Researcher: The target is the hydroxyacylglutathione hydrolase GloC from a Candidatus Acetothermia bacterium.

Target sequence: MVFQVLETPGHTPGSVTFKSGGMLFTGDTLFAGSCGRTDFPGGDWRAMLASLKRLYELPGEFKVYPGHEWTTTLGDERRTNCFMRQALDEA

Starting nanobody, numbered sequentially along the chain: EVQLQASGGGLVQAGGSLRLSCAASRSISSLQHNGWYRQAPGKQRELVASIFISGKTYYPDSVKGRFAISRDNAENTVYLQMNSLKPEDTAVYYCNTIGRRMRRFWGQGTQVTVSS

Modeller: All structures and binding effects here are computed rather than measured, and may be mistaken.

Researcher: The first round combines K56Y, Y58H and R100Y. The binder's Lys56 forms a salt bridge with target Glu90, Tyr58 hydrogen-bonds to and rests against target Arg85, and Arg100 grazes target Arg37 and Asp39. What happens?

Modeller: Predicted affinity is far lower, so the starting design remains the baseline. No reliable pose emerges. Losing the salt bridge may contribute, but the three mutations cannot be separated here.

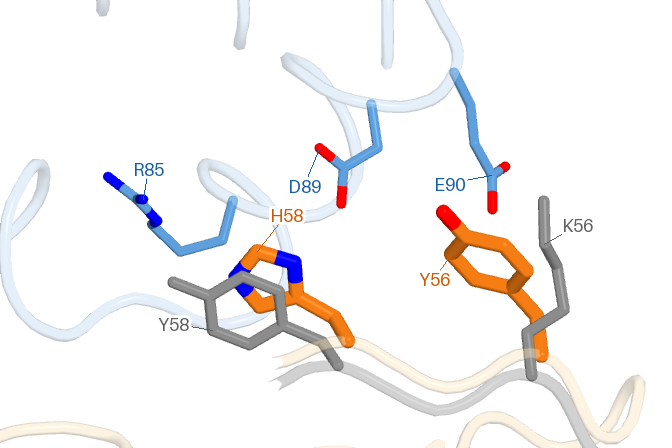
Y58H and K56Y near target Arg85, Asp89 and Glu90, with old side chains gray, new ones orange and target residues blue. These views use one predicted model apiece and draw its polar contacts as dashes; the text goes by what most predictions agree on, which may be fewer bonds.

Researcher: What about F52L, Y58F and R104G? In CDR2, Phe52 lies against target Cys82, Phe83 and Gln86, and Tyr58 bonds to Arg85. In CDR3, Arg104 hydrogen-bonds to the backbone of target Ala32 and touches Gly33.

Modeller: This variant is predicted to bind more weakly and is dropped. Leu52 keeps only Gln86, Phe58 touches Arg85 without a hydrogen bond, and Gly104 has no lasting contact. Binder Met102 also loses target Trp45. Each mutation removes atoms, which probably leaves the interface less well filled.

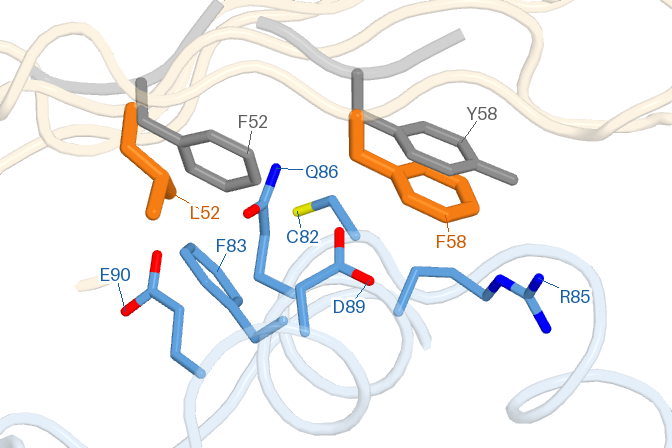
F52L and Y58F with target Cys82, Phe83, Arg85 and Gln86.

Researcher: Next come Q32R, H33N and R104I. In CDR1, Gln32 skims target Phe83, while His33 sits against Cys82 and Phe83. Binder Arg104 meets the target loop at Ala32 and Gly33.

Modeller: Together they are predicted to bind more tightly, and all three enter the baseline. Arg32 reaches target Trp45 and Phe83, Asn33 keeps Cys82, and Ile104 gives up the hydrogen bond but lies along Gly33 and Ser34. Binder Leu47 loses target Cys82. Better coverage of the aromatic residues or the loop could explain the gain, though no single mutation can be credited.

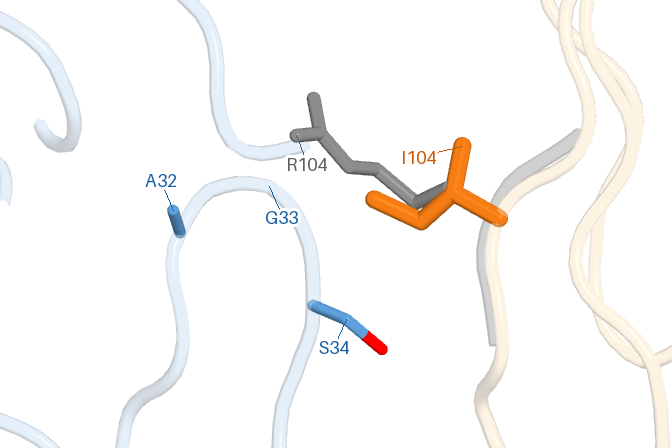
R104I beside target Ala32, Gly33 and Ser34.

Researcher: Ile98, in CDR3, rests on target Phe83. How does I98K fare?

Modeller: It is predicted to destabilize the complex severely, so Ile98 stays. The variant cannot be placed with confidence. A long, charged side chain probably suits this nonpolar spot poorly, since burying a charge means stripping away its water.

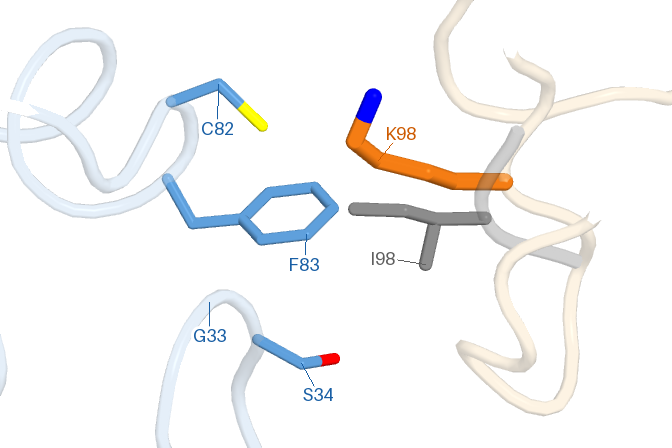
I98K with target Gly33, Ser34, Cys82 and Phe83.

Researcher: And R100G? This CDR3 arginine only brushes target Arg37 and Asp39.

Modeller: Predicted affinity is essentially unchanged, and the baseline keeps Arg100. Glycine retains a faint contact with Arg37, and the arginine side chain appears to contribute little overall.

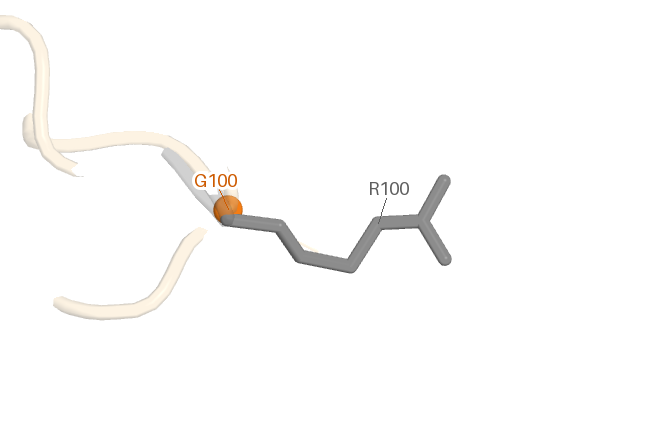
R100G, with no target residue near enough to be drawn.

Researcher: What does F52D do? The binder's ring there covers target Cys82, Phe83 and Gln86.

Modeller: It is expected to hurt and is not kept. Asp52 makes only a glancing contact with Gln86. A short, charged group presumably cannot replace a broad ring lying against the target helix.

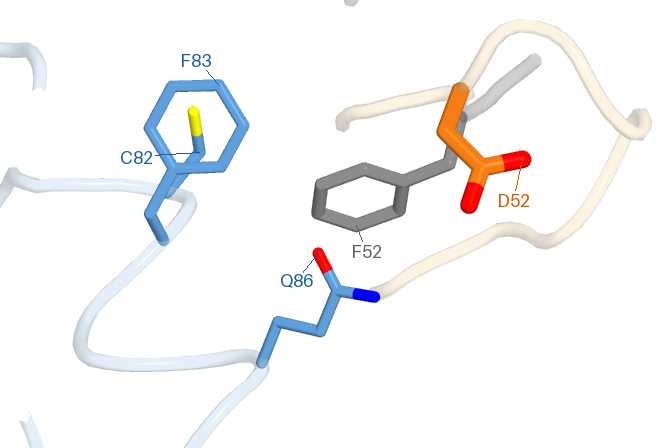
F52D facing target Cys82, Phe83 and Gln86.

Researcher: K56L changes the CDR2 lysine that pairs with target Glu90. What is the result?

Modeller: The nanobody is predicted to bind much more weakly, so Lys56 stays. Leucine hardly reaches Glu90 and has no charge to complement it, which points to the salt bridge as an important contribution.

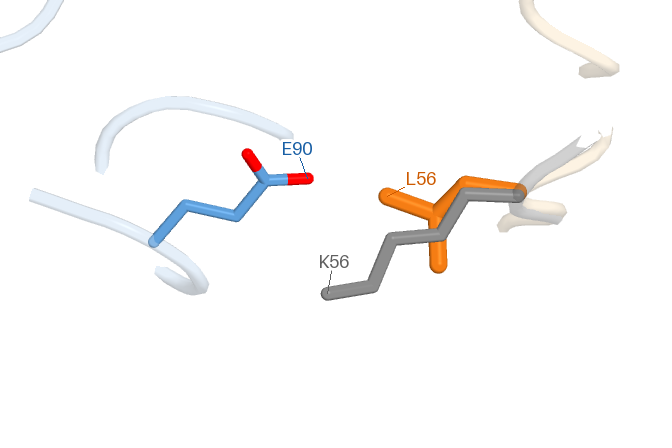
K56L opposite target Glu90.

Researcher: Back in CDR1, Arg32 leans on target Trp45 and Phe83. What about R32K?

Modeller: Binding is predicted to be about the same, and Arg32 remains. Lys32 loses Trp45 and scarcely meets Phe83. That suggests the arginine's packing there is dispensable, even though it appears alongside the earlier gain.

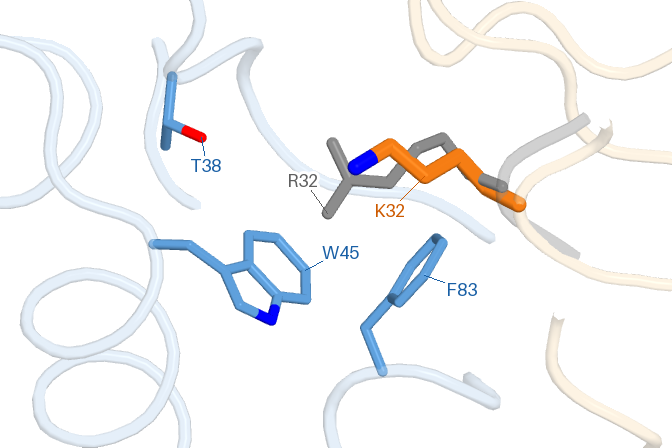
R32K near target Thr38, Trp45 and Phe83.

Researcher: How about K56H, again at the binder's salt bridge to target Glu90?

Modeller: Predicted affinity is much lower, and the baseline holds. His56 both touches and hydrogen-bonds to Glu90. Elsewhere, binder Leu47 regains target Cys82, and binder Arg32 loses target Trp45. Histidine is mostly uncharged at neutral pH, so the likely lesson is that a hydrogen bond cannot stand in for this charge pair.

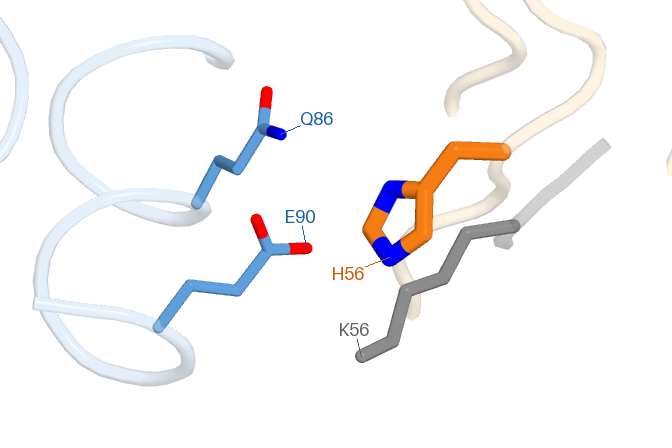
K56H with target Gln86 and Glu90.

Researcher: The next round joins F52L, Y58S and I104P. In this baseline, Phe52 covers target Cys82, Phe83 and Gln86, Tyr58 just grazes target Asp89, and Ile104 lines target Gly33 and Ser34.

Modeller: The set is predicted to destabilize the complex and is left behind. Leu52 holds only Gln86, and Pro104 nearly loses the loop. Ser58 gains a hydrogen bond to Asp89, binder Leu47 meets target Cys82 and Arg85, and binder Arg101 no longer sits near the like charge of target Arg37. Those apparent benefits seem insufficient to offset the lost packing.

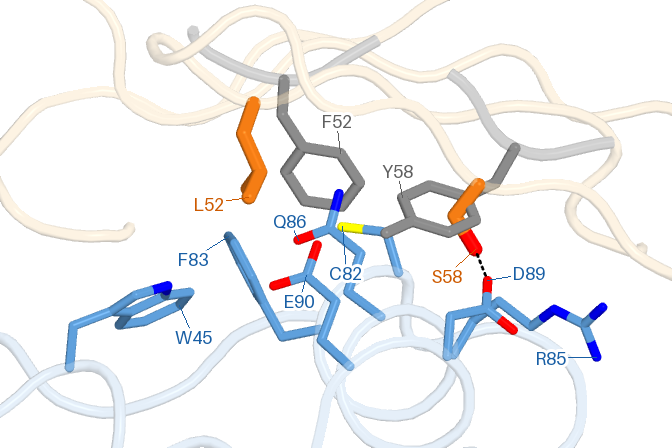
F52L and Y58S among target Cys82, Phe83, Arg85, Gln86 and Asp89.

Researcher: What if F52L comes with N33S and I104Q? Phe52 has those same helix contacts, binder Asn33 touches target Cys82, and binder Ile104 rests on target Gly33 and Ser34.

Modeller: That is expected to hurt greatly, so none is carried forward. Ser33 only skims Cys82 and Phe83, and Leu52 again keeps just Gln86. Gln104 touches target Gly33 and hydrogen-bonds to its backbone and that of Ala32. Thinning two contacts around Cys82 may cost more than the new bonds return, though each mutation's share is unknown.

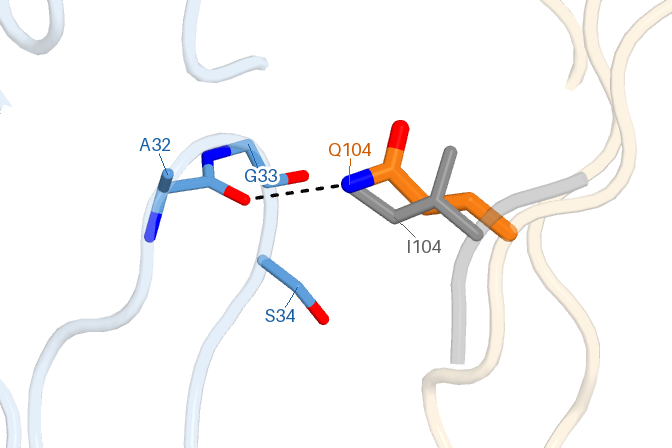
I104Q alongside target Ala32, Gly33 and Ser34.

Researcher: Leu31, in CDR1, has no persistent contact with the target. What does L31M do?

Modeller: Predicted affinity is higher, and Met31 joins the baseline. It has no persistent target contact either, so the contacts do not explain the gain. An effect on the shape of CDR1 is only a possibility.

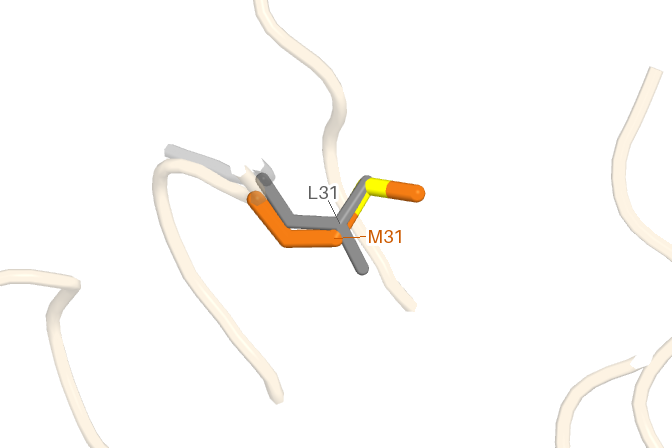
L31M, with no target residue within drawing range.

Researcher: And I98T, where the binder's isoleucine meets target Phe83?

Modeller: It is expected to make no appreciable difference, so Ile98 is retained. Thr98 still contacts Phe83, and binder Met102 adds target Gly36. Threonine is uncharged and branches near the backbone like isoleucine, which may be why it is tolerated where lysine is not.

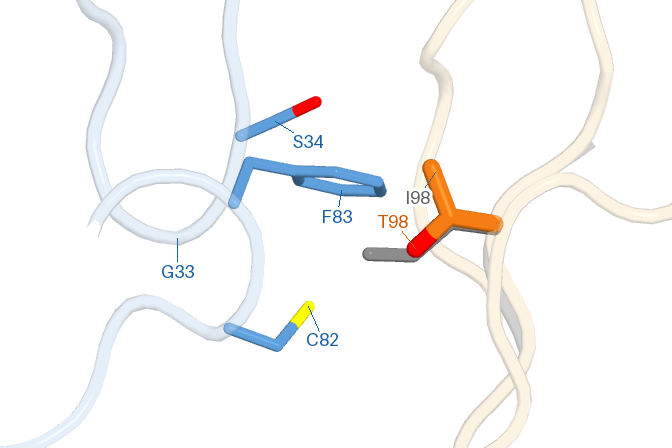
I98T near target Gly33, Ser34, Cys82 and Phe83.

Researcher: Now take Y58E, R101Q and I104H. Tyr58 currently rests against target Arg85, Arg101 touches target Arg37 despite their shared charge, and Ile104 covers target Gly33 and Ser34.

Modeller: The combination is predicted to bind far more weakly and is discarded. There is no trustworthy pose from which to read a cause. Offering Arg85 an acid and removing a repulsion both sound favorable, but charge matching alone does not anticipate this result.

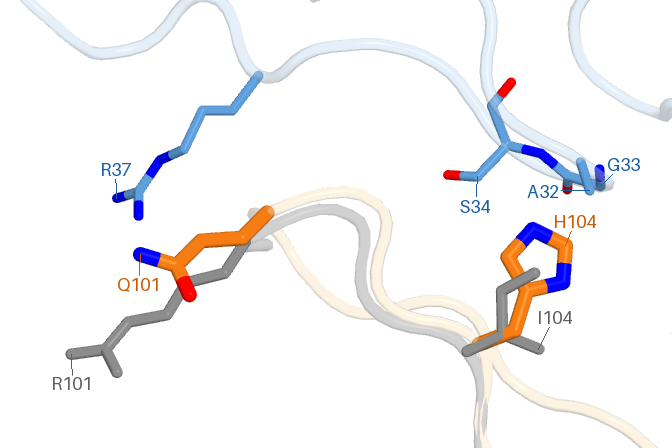
R101Q and I104H laid onto the earlier design's pose, with target Ala32, Gly33, Ser34 and Arg37.

Researcher: Ser50, in CDR2, lightly touches target Cys82. What happens with S50R?

Modeller: Predicted affinity falls steeply, and Ser50 stays. No dependable binding arrangement is found. Arginine may simply be too large, and too charged, for the space next to Cys82.

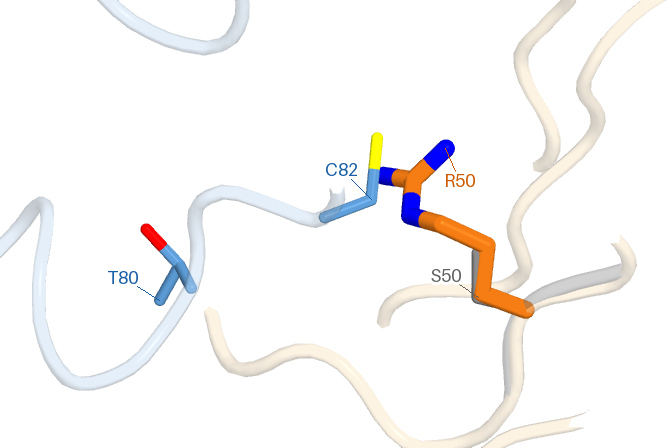
S50R overlaid on the earlier design's pose, beside target Thr80 and Cys82.

Researcher: What about F52L alone? The binder's Phe52 still spans target Cys82, Phe83 and Gln86.

Modeller: It is predicted to bind more weakly, so phenylalanine remains. Leu52 keeps Gln86 but loses Cys82 and Phe83. With the mutation isolated, hydrophobicity alone looks insufficient here, and the ring's reach and flat face probably matter.

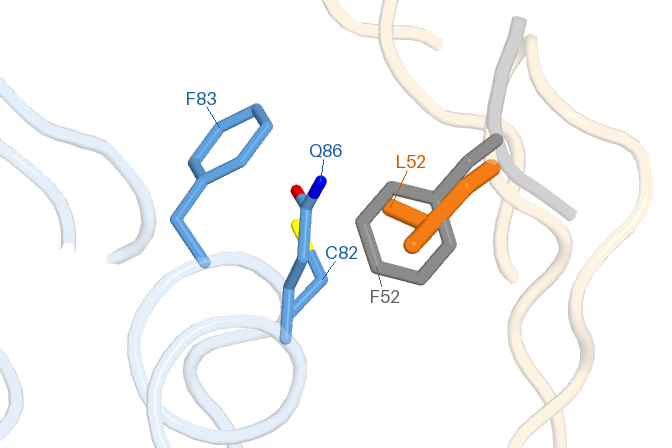
F52L next to target Cys82, Phe83 and Gln86.

Researcher: And N33D? In this baseline, binder Asn33 contacts both Cys82 and Phe83 on the target.

Modeller: It is predicted to destabilize the complex greatly and is not adopted. The pose becomes uncertain. Aspartate is almost the same size as asparagine, so the likely problem is a negative charge against a nonpolar patch.

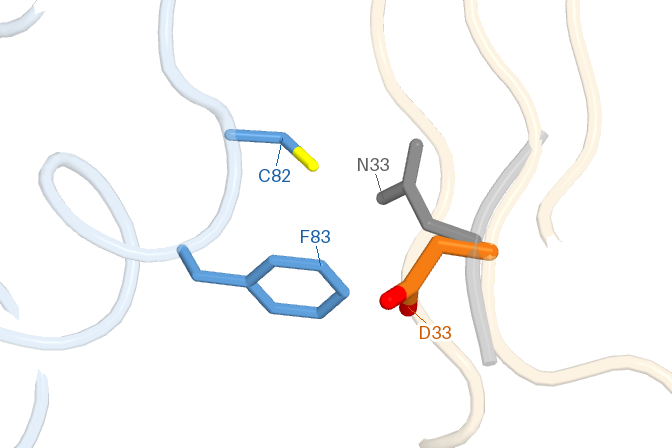
N33D placed on the earlier design's pose, with target Cys82 and Phe83.

Researcher: Which design comes out best overall?

Modeller: The one carrying L31M, Q32R, H33N and R104I, which is predicted to bind far more tightly than the start and has a confidently modelled interface.

Its sequence: EVQLQASGGGLVQAGGSLRLSCAASRSISSMRNNGWYRQAPGKQRELVASIFISGKTYYPDSVKGRFAISRDNAENTVYLQMNSLKPEDTAVYYCNTIGRRMRIFWGQGTQVTVSS

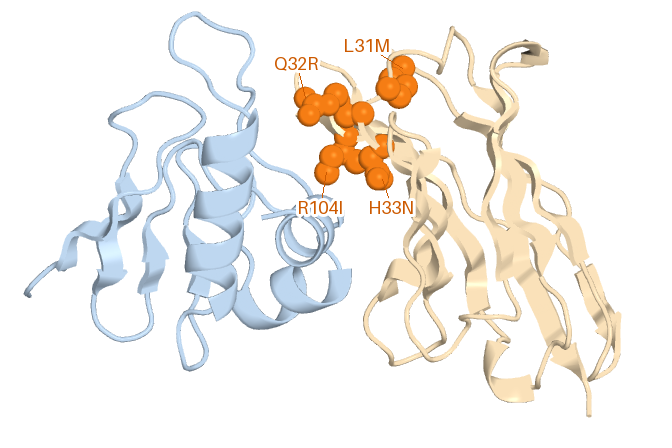
The whole final complex, with the target pale blue, the binder pale orange and the side chains that differ from the start as orange spheres.

Researcher: So what does this target want from a binder?

Modeller: The predictions favor close, uncharged packing around target Cys82 and Phe83. On the binder, that means an aromatic ring at 52, a neutral residue such as asparagine at 33, isoleucine or threonine at 98, and probably something small at 50.

Along the target loop, the favored design has binder Ile104 against Gly33 and Ser34, although that mutation is never tested alone. Binder Met102, never varied, makes a backbone hydrogen bond to target Ser34 and touches Cys35, Arg37, Trp45 and Phe83.

Lysine is strongly favored at binder position 56, probably for pairing with target Glu90, though that salt bridge is not among the final model's steady contacts. Methionine is preferred to leucine at 31 for unclear reasons, while 32 accepts arginine or lysine and 100 can do without its side chain.

The predictions argue against adding charge at binder positions 33, 50 or 98, shrinking the ring at 52, removing the positive charge at 56, or counting on new hydrogen bonds to make up for lost packing.